A binder at this site on an AAA family ATPase from Megamonas had to cover greasy helical side chains while accommodating the acidic, basic and polar groups around them. Burying nonpolar surface is favorable, but burying a charge without a partner is costly. Everything said here about structures and binding comes from computed predictions, not from measurement.

The target sequence, possibly a single domain of the protein: MEQSNVGKLFEGKTFNNFKILPATENAYNDCLDFCTNYIPKCRGLRLHGRYGCGKTHLAAAILNNLLKQNIPSMMIVTANLFDCIKQGFNDKEKALIATELVNKAKQVDVLILDDFGAEKDRDSNGNLKMVGSWERENLFLLINTRYENNLTTIITTNYNMQELFELFGERIMSRIAEMTISVGMKGAENYRIRLAQVV

The starting design, an 85-residue minibinder: MSDSDVSNESKLALILGLVDMLIDLIIEKYGDDPDARFDIKLDIRLEFRNGRISKVKAKLEVKGNTEDREIKKAVETITRILKRL

In silico complex, binder last:
Amino acid sequence: MEQSNVGKLFEGKTFNNFKILPATENAYNDCLDFCTNYIPKCRGLRLHGRYGCGKTHLAAAILNNLLKQNIPSMMIVTANLFDCIKQGFNDKEKALIATELVNKAKQVDVLILDDFGAEKDRDSNGNLKMVGSWERENLFLLINTRYENNLTTIITTNYNMQELFELFGERIMSRIAEMTISVGMKGAENYRIRLAQVV
Amino acid sequence: MSDSDVSNESKLALILGLVDMLIDLIIEKYGDDPDARFDIKLDIRLEFRNGRISKVKAKLEVKGNTEDREIKKAVETITRILKRL
């Protein structure tokens, strides 16, 4: 982590300094096209792929591009949003900070939720466990507020559709499915080796 | 429109979003496999009244390399959601 400030964490990541590989070229072009063709209240993106495949860089590139267009935009690591809310449970000053952050996230034209699903637990059998009730309630309120106002929402995630449905449930993920368009990151890894391991 | 009432345009957007997520999962797992084959059928029924959509229904059928556990579960999830429309 380069900075304690969320905005500074993403400041230097642009389309110009993204390393385009054959596996990421389509995702790069889709993200750039999104920015070029942006209109208020358009559908957002779901950037997904394995760790280290460039999802966060492309999301930050979107952020920086939209900000240069004077489009009110905000990028938050999803776990940090929940940590911020949790820190406010016993501290009035931190509660005000959390309230201000959540309200801005509900209202900003474009919200990018980075690392969606990273805060999850696994059960005693190693299966993905649905996230806790207070996290789901806060996330649903945020997502549903944006959904009802047709606000543009972008997520990045390491989890596929089935894993996200297990983590968050149908109510949240049906909203996400309606609000976003998939952008897949294949990464630089050999897919054939990974498919052999799954069988 | 209220939280409990979903417009027919929203239902259509949901149908397309769910299929988009499924296709993306398939590409992630099999996109570089030249022997993989998937036949995806999405049947959408639209009914109109006074120039507006009055009903949206959809049915999803997927054939091919569907032995994959995650793909099976994804298709089942989508099918369940589509039946409730």

The binder began with two helices against the target. On the first, Met21 lay against target Arg46, Met161, Phe165 and Ala177, while Asp20 and Asp24 made polar contacts with target strands. The second covered target Met161 and Phe165 and formed salt bridges to Glu166 and Glu170. Each mutant was compared with the parent sequence, meaning the best design up to that point.

E28K, in the first helix, was expected to hurt binding. Binder Glu28 had only grazed target His48 and Asn160, yet the mutant could not be placed on the target with confidence. Such light contacts did not explain the result, although the reversed charge may have suited the surroundings poorly. The parent sequence was kept.

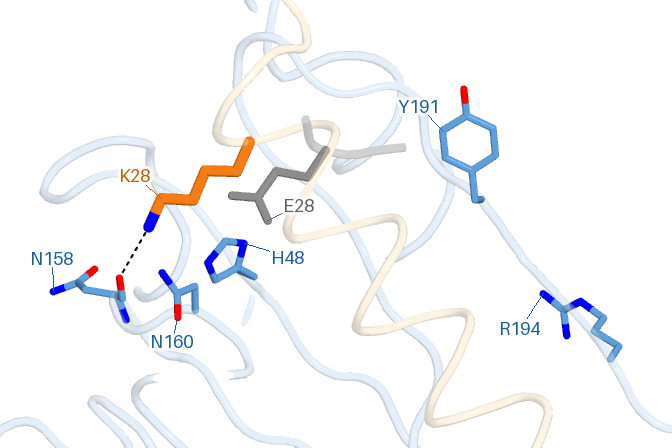
E28K near target His48 and Asn160, with the old side chain gray, the new one orange and target residues blue. Throughout, dashed lines are the polar contacts of just the one model drawn; the discussion ignores those that don't recur across predictions.

V6R was expected to help, and this mutant became the parent sequence. Binder Val6, in the N-terminal loop, had made no lasting contact. Arginine reached far enough to hydrogen-bond to target Tyr147 and form a salt bridge with Glu178, apparently outweighing the like charge of nearby target Arg175.

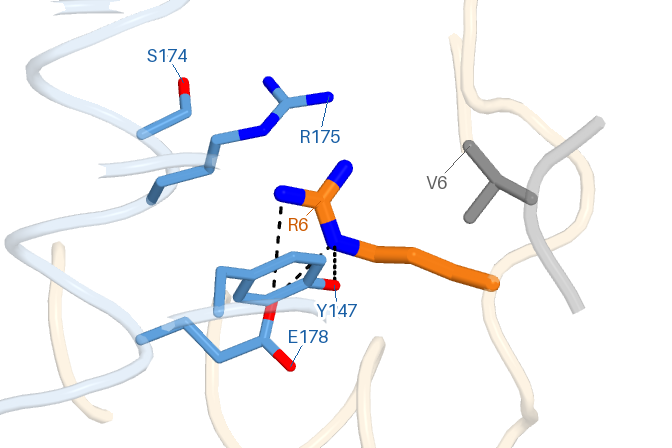
V6R with target Tyr147, Arg175 and Glu178.

Together, S2T, D3L and K73E were expected to hurt and were dropped. Binder loop positions 2 and 3 stayed clear of the target. In the second helix, Lys73 had rested on target Gln162 and paired with Glu166; glutamate instead set one negative charge beside another. That repulsion was a plausible cause, though it was not tested alone.

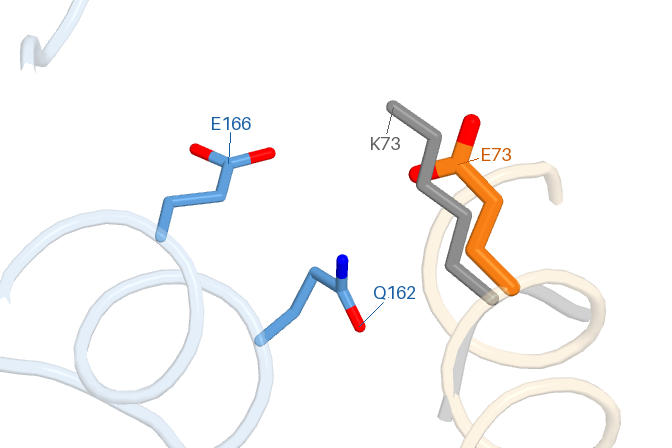
K73E with target Gln162 and Glu166.

The pair M21V and I44L was expected to hurt badly. Of the target residues that binder Met21 had covered, the shorter, branched valine reached only Met161, and binder Leu18, Asp20 and Ala74 lost packing too. Position 44, on a binder strand, gave up only a faint touch on target Val198. An underfilled center seemed the likelier explanation, and neither substitution was retained.

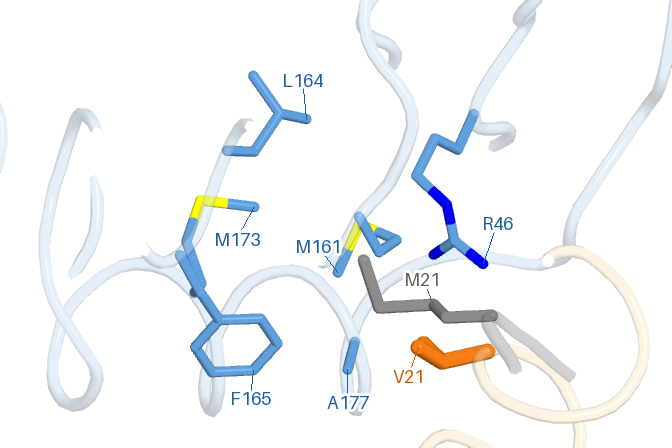
M21V with target Arg46, Met161, Phe165 and Ala177.

I23T, K73P and R84K were expected to make little difference, so the parent sequence stood. Binder Thr23 merely brushed target Ile193, and Lys84 preserved the salt bridge to target Glu170. Pro73 still lay against target Gln162 but could not pair with Glu166, and binder Arg6 lost its hydrogen bond to target Tyr147. The salt bridge at position 73 therefore looked dispensable, at least in this combination.

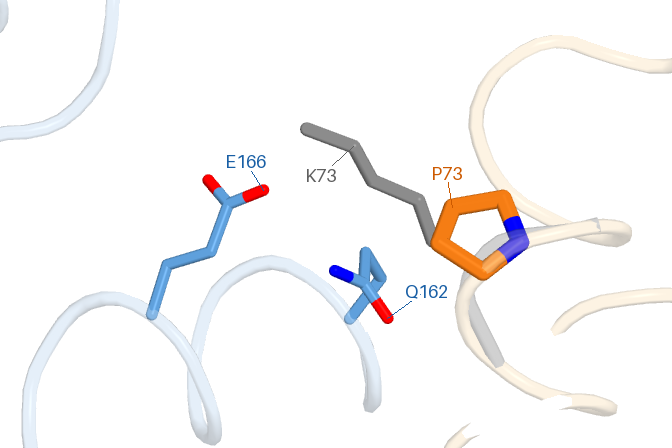
K73P with target Gln162 and Glu166.

A large loss of binding was expected from L18E with E28I, and both were discarded. No reliable pose emerged. In the parent sequence, binder Leu18 packed against target Ala177, while Glu28 lay against target Asn160 and made a backbone hydrogen bond with Lys186. Putting a carboxylate on a nonpolar surface was probably costly, but the change at position 28 could also have contributed.

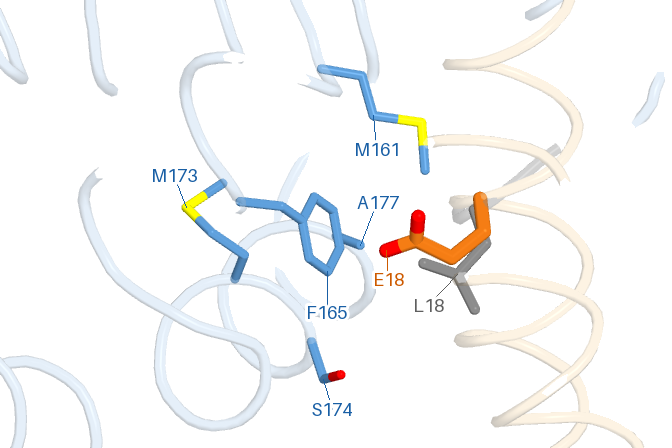
L18E, laid onto the earlier design's pose, with target Met161, Phe165 and Ala177.

L14V, G17H and K73Y in combination were expected to hurt severely, and the parent sequence remained. Again the binder's position was uncertain. Its Leu14 had covered target Ser174 and Glu178, and Gly17 had sat just within reach of target Arg46 and Ala177. Valine may have been too short, or histidine too bulky for the gap; neither effect could be separated from replacing Lys73.

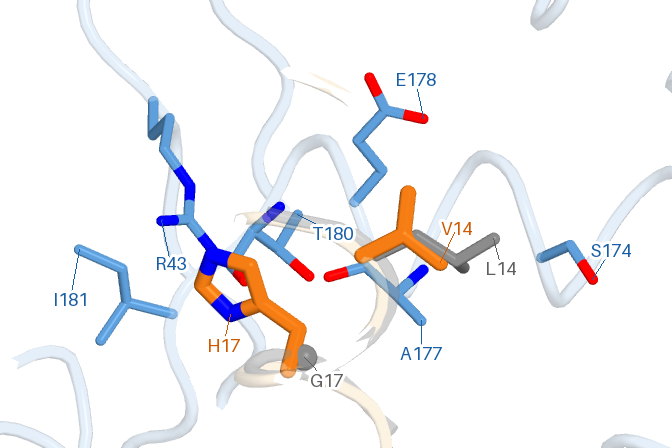
L14V and G17H, laid onto the earlier design's pose, with target Ser174, Ala177 and Glu178.

L16I was expected to leave binding essentially unchanged and was not adopted. Binder Leu16, in the first helix, had packed against target Val198, whereas its isomer found no lasting partner. This peripheral contact seemed to contribute little.

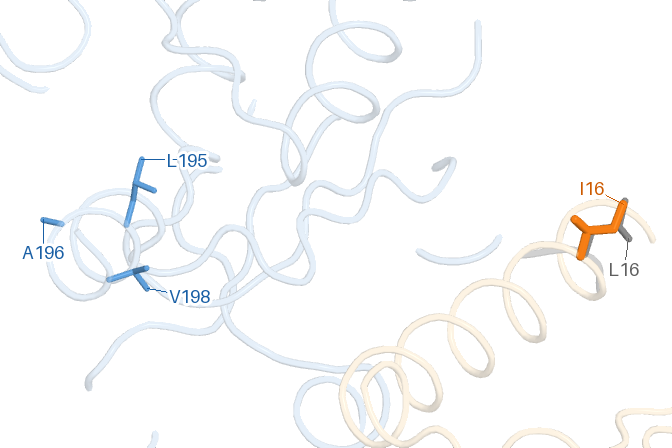
L16I with target Leu195, Ala196 and Val198.

The substitution R6L was expected to hurt, so arginine stayed. Leucine only skimmed target Tyr147 and Glu178 and could supply neither the hydrogen bond nor the salt bridge. Small gains at binder Ala13 and Asp20 did not compensate. Taken with the earlier valine, this suggested that position 6 needed polar chemistry as well as reach.

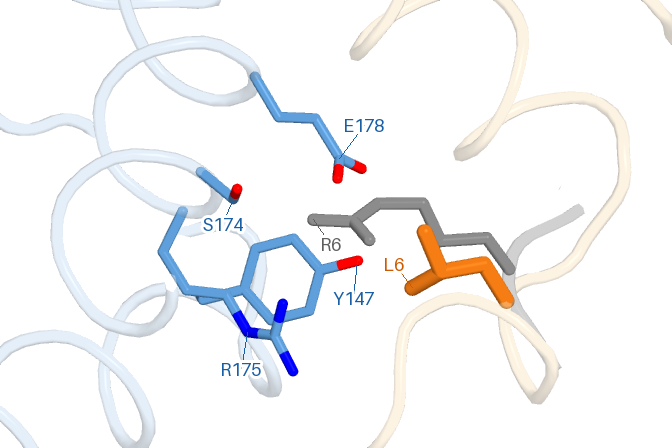
R6L with target Tyr147, Arg175 and Glu178.

Combining A74V and I81V in the second helix was expected to hurt greatly, and the mutant was set aside. Binder Val74 added target Gln162 to alanine's contact with Met161. Val81 withdrew from target Phe165 and only grazed Glu170 and Ser174, and binder Asp20 stopped packing on target Ser182. More bulk at one point and less at another may have unsettled the helix's fit.

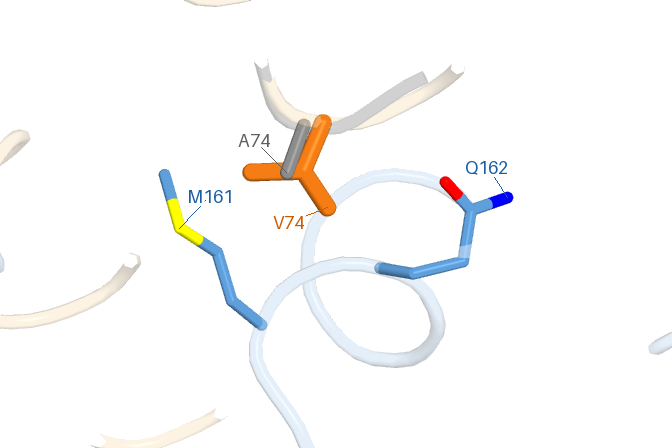
A74V with target Met161 and Gln162.

The mutant carrying D20Q, L25Y and D32E was expected to hurt and was not pursued. Neutral binder Gln20 lost the salt bridge to target Arg46, and its hydrogen bond moved from the target backbone at Ser182 to that at Ile193. Tyr25 extended from target Asn160 to Gln162, while Glu32, like the aspartate, hardly met target Lys186. New contacts appeared at the edges, but binder Glu70 and Ala74 lost packing. Either the missing charge or the bulky tyrosine could have been responsible.

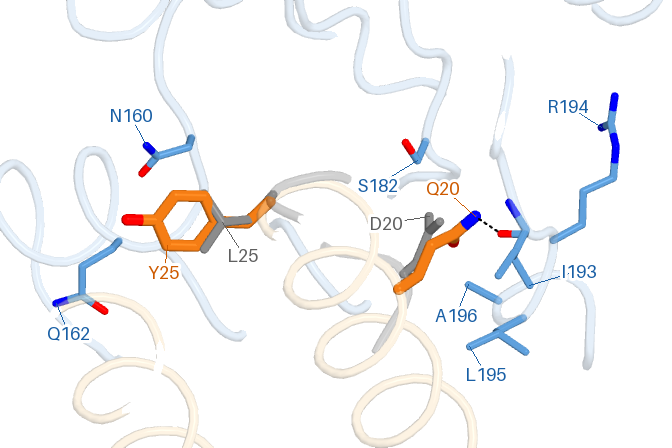
D20Q and L25Y with target Asn160, Gln162, Ser182 and Ile193.

L18F, M21L and L22I, all in the first helix, were expected to hurt substantially and were rejected. Binder Phe18 touched target Ser174 as well as Ala177, and position 22 remained barely in contact with target Met161. Leu21 kept most of methionine's partners but missed target Phe165. Since all three substitutions were nonpolar, shape seemed to matter here beyond hydrophobicity.

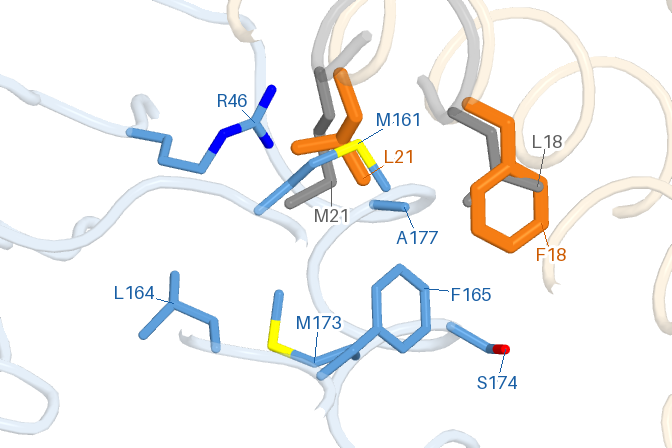
M21L and L18F with target Arg46, Met161, Phe165, Ser174 and Ala177.

D20E with A74S was expected to help, and both entered the parent sequence. Binder Glu20 retained the salt bridge to target Arg46, along with the packing and backbone hydrogen bond at Ser182. Ser74 sat against target Met161 as alanine had. The unchanged contacts did not explain the gain; the longer acid may have reached its partners more comfortably, but neither substitution could be credited alone.

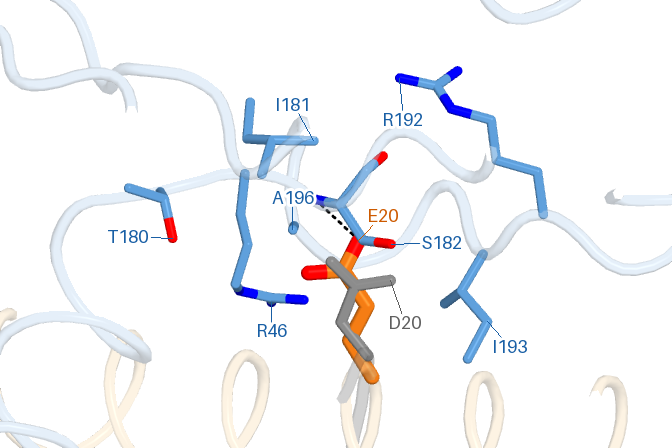
D20E with target Arg46, Ile181 and Ser182.

No real change was expected from I27Y, which was left out. Binder Ile27 had made no stable contact from its place in the first helix. Tyrosine reached target Lys186, and binder Glu20 gained packing on target Ile181, but the extra contact brought no clear predicted benefit.

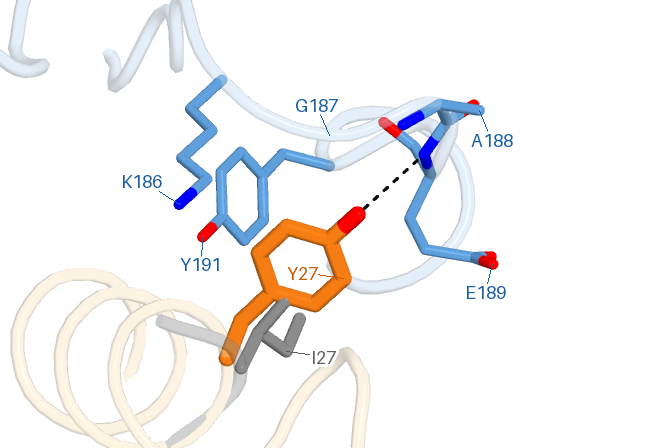
I27Y with target Lys186 and Tyr191.

On its own, I81V was expected to hurt, so isoleucine was retained. With one carbon fewer, binder Val81 still met target Glu170 but no longer Phe165. This suggested that covering the aromatic ring mattered, and that the substitution had contributed to the earlier loss alongside A74V.

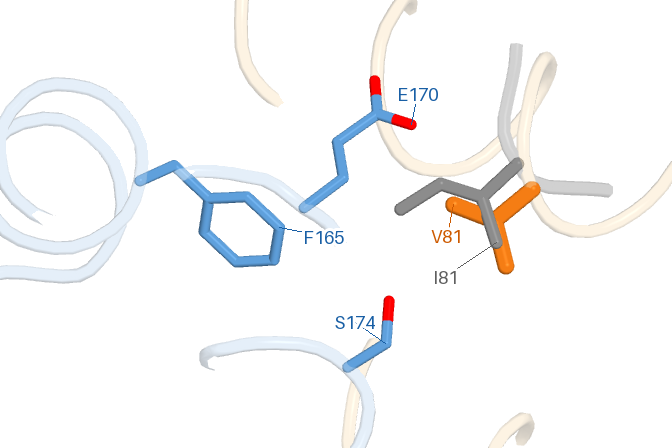
I81V with target Phe165, Glu170 and Ser174.

R6A, R69K and E70W were jointly expected to hurt and were not carried forward. Binder Ala6 lost arginine's bonds to target Tyr147 and Glu178, while position 69 stayed off the interface. Trp70 packed on target Asn160 and Gln162, removing a like charge near Glu163 but also the hydrogen bond to Asn160. Losing Arg6 was a likely contributor, given the leucine result, and left tryptophan's own effect unresolved.

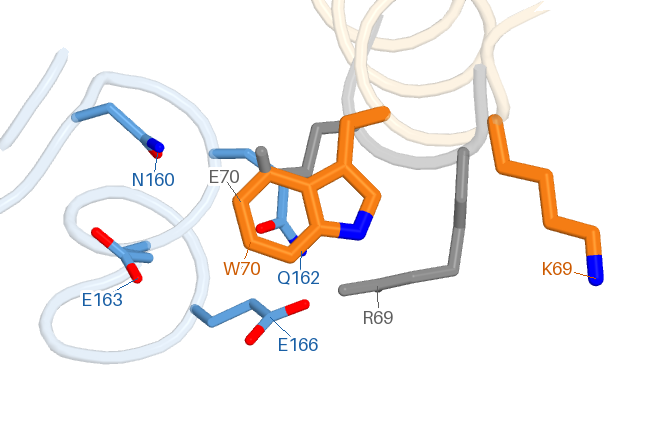
E70W and R69K with target Asn160, Gln162, Glu163 and Glu166.

N8P, A13R and T79K were expected to help, giving a new parent sequence. Binder positions 8 and 79 had no steady target contact before or after. In the first helix, Ala13 had scarcely reached target Glu178, whereas arginine formed a salt bridge with it; binder Ser10 also gained a hydrogen bond to target Tyr147. The added charge pair was the most direct explanation, although it was not isolated.

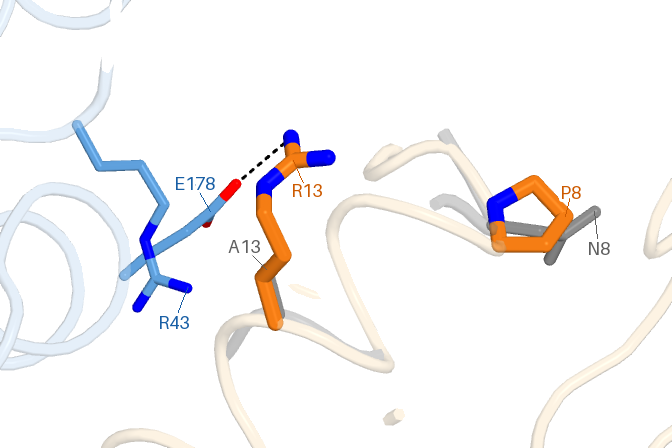
A13R and N8P with target Arg43 and Glu178.

M21W paired with D24H was expected to hurt, and the parent sequence was kept. Binder Trp21 added target Leu164 and Met173 to methionine's partners. However, His24 offered only packing where aspartate had hydrogen-bonded to target His48 and Ser182, and binder Glu20 lost its hold on target Arg46 and Ser182. The larger side chains seemed to gain nonpolar contact at the expense of this polar network.

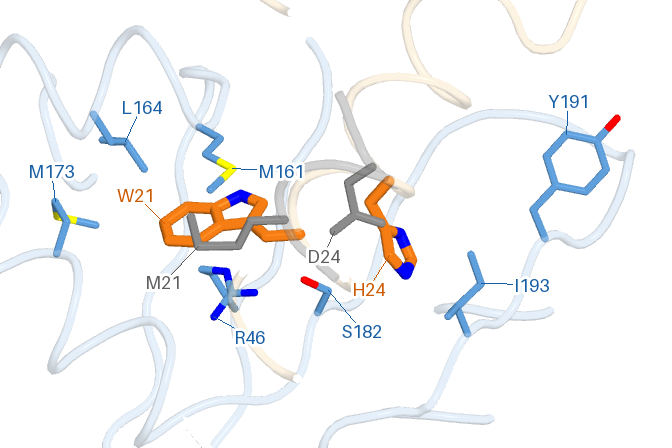
M21W and D24H with target Arg46, Met161, Leu164, Met173 and Ser182.

The best design overall carried V6R, N8P, A13R, D20E, A74S and T79K. It had a confidently modelled interface and was predicted to bind far better than the starting design.

Its sequence: MSDSDRSPESKLRLILGLVEMLIDLIIEKYGDDPDARFDIKLDIRLEFRNGRISKVKAKLEVKGNTEDREIKKSVETIKRILKRL

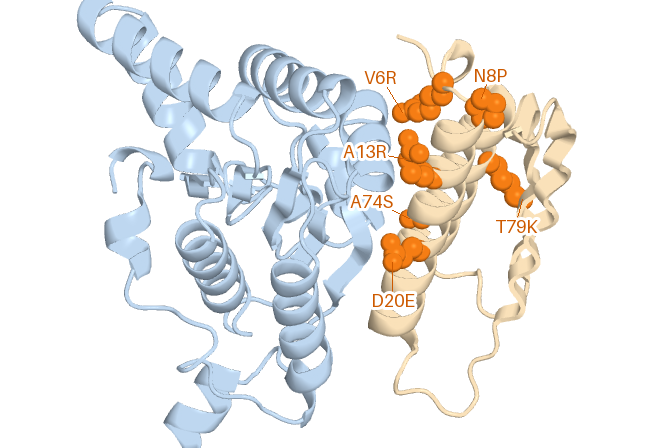
The final complex, with the target pale blue, the binder pale orange and side chains that differ from the start as orange spheres.

The predictions favored a closely fitted nonpolar center, with binder Met21, Leu18, Ile78 and Ile81 covering target Met161, Phe165 and Ala177, and a small residue at position 74. Mutants with valine, leucine or tryptophan at position 21 all fared worse, though each carried other substitutions. Around that center, the models favored complementary polar groups: binder Arg6 and Arg13 toward target Glu178, and acids at binder positions 20 and 24 toward target Arg46, His48 and Ser182. Basic residues at binder positions 80 and 84 faced target Glu170, and Glu28 hydrogen-bonded to target Asn160.

On isolated substitutions, the predictions argued against a nonpolar residue at binder position 6, lysine at 28 and a shorter side chain at 81. More tentatively, they disfavored acids at 18 or 73, bulk at 17, and any enlargement of the center that disrupted the polar contacts beside it.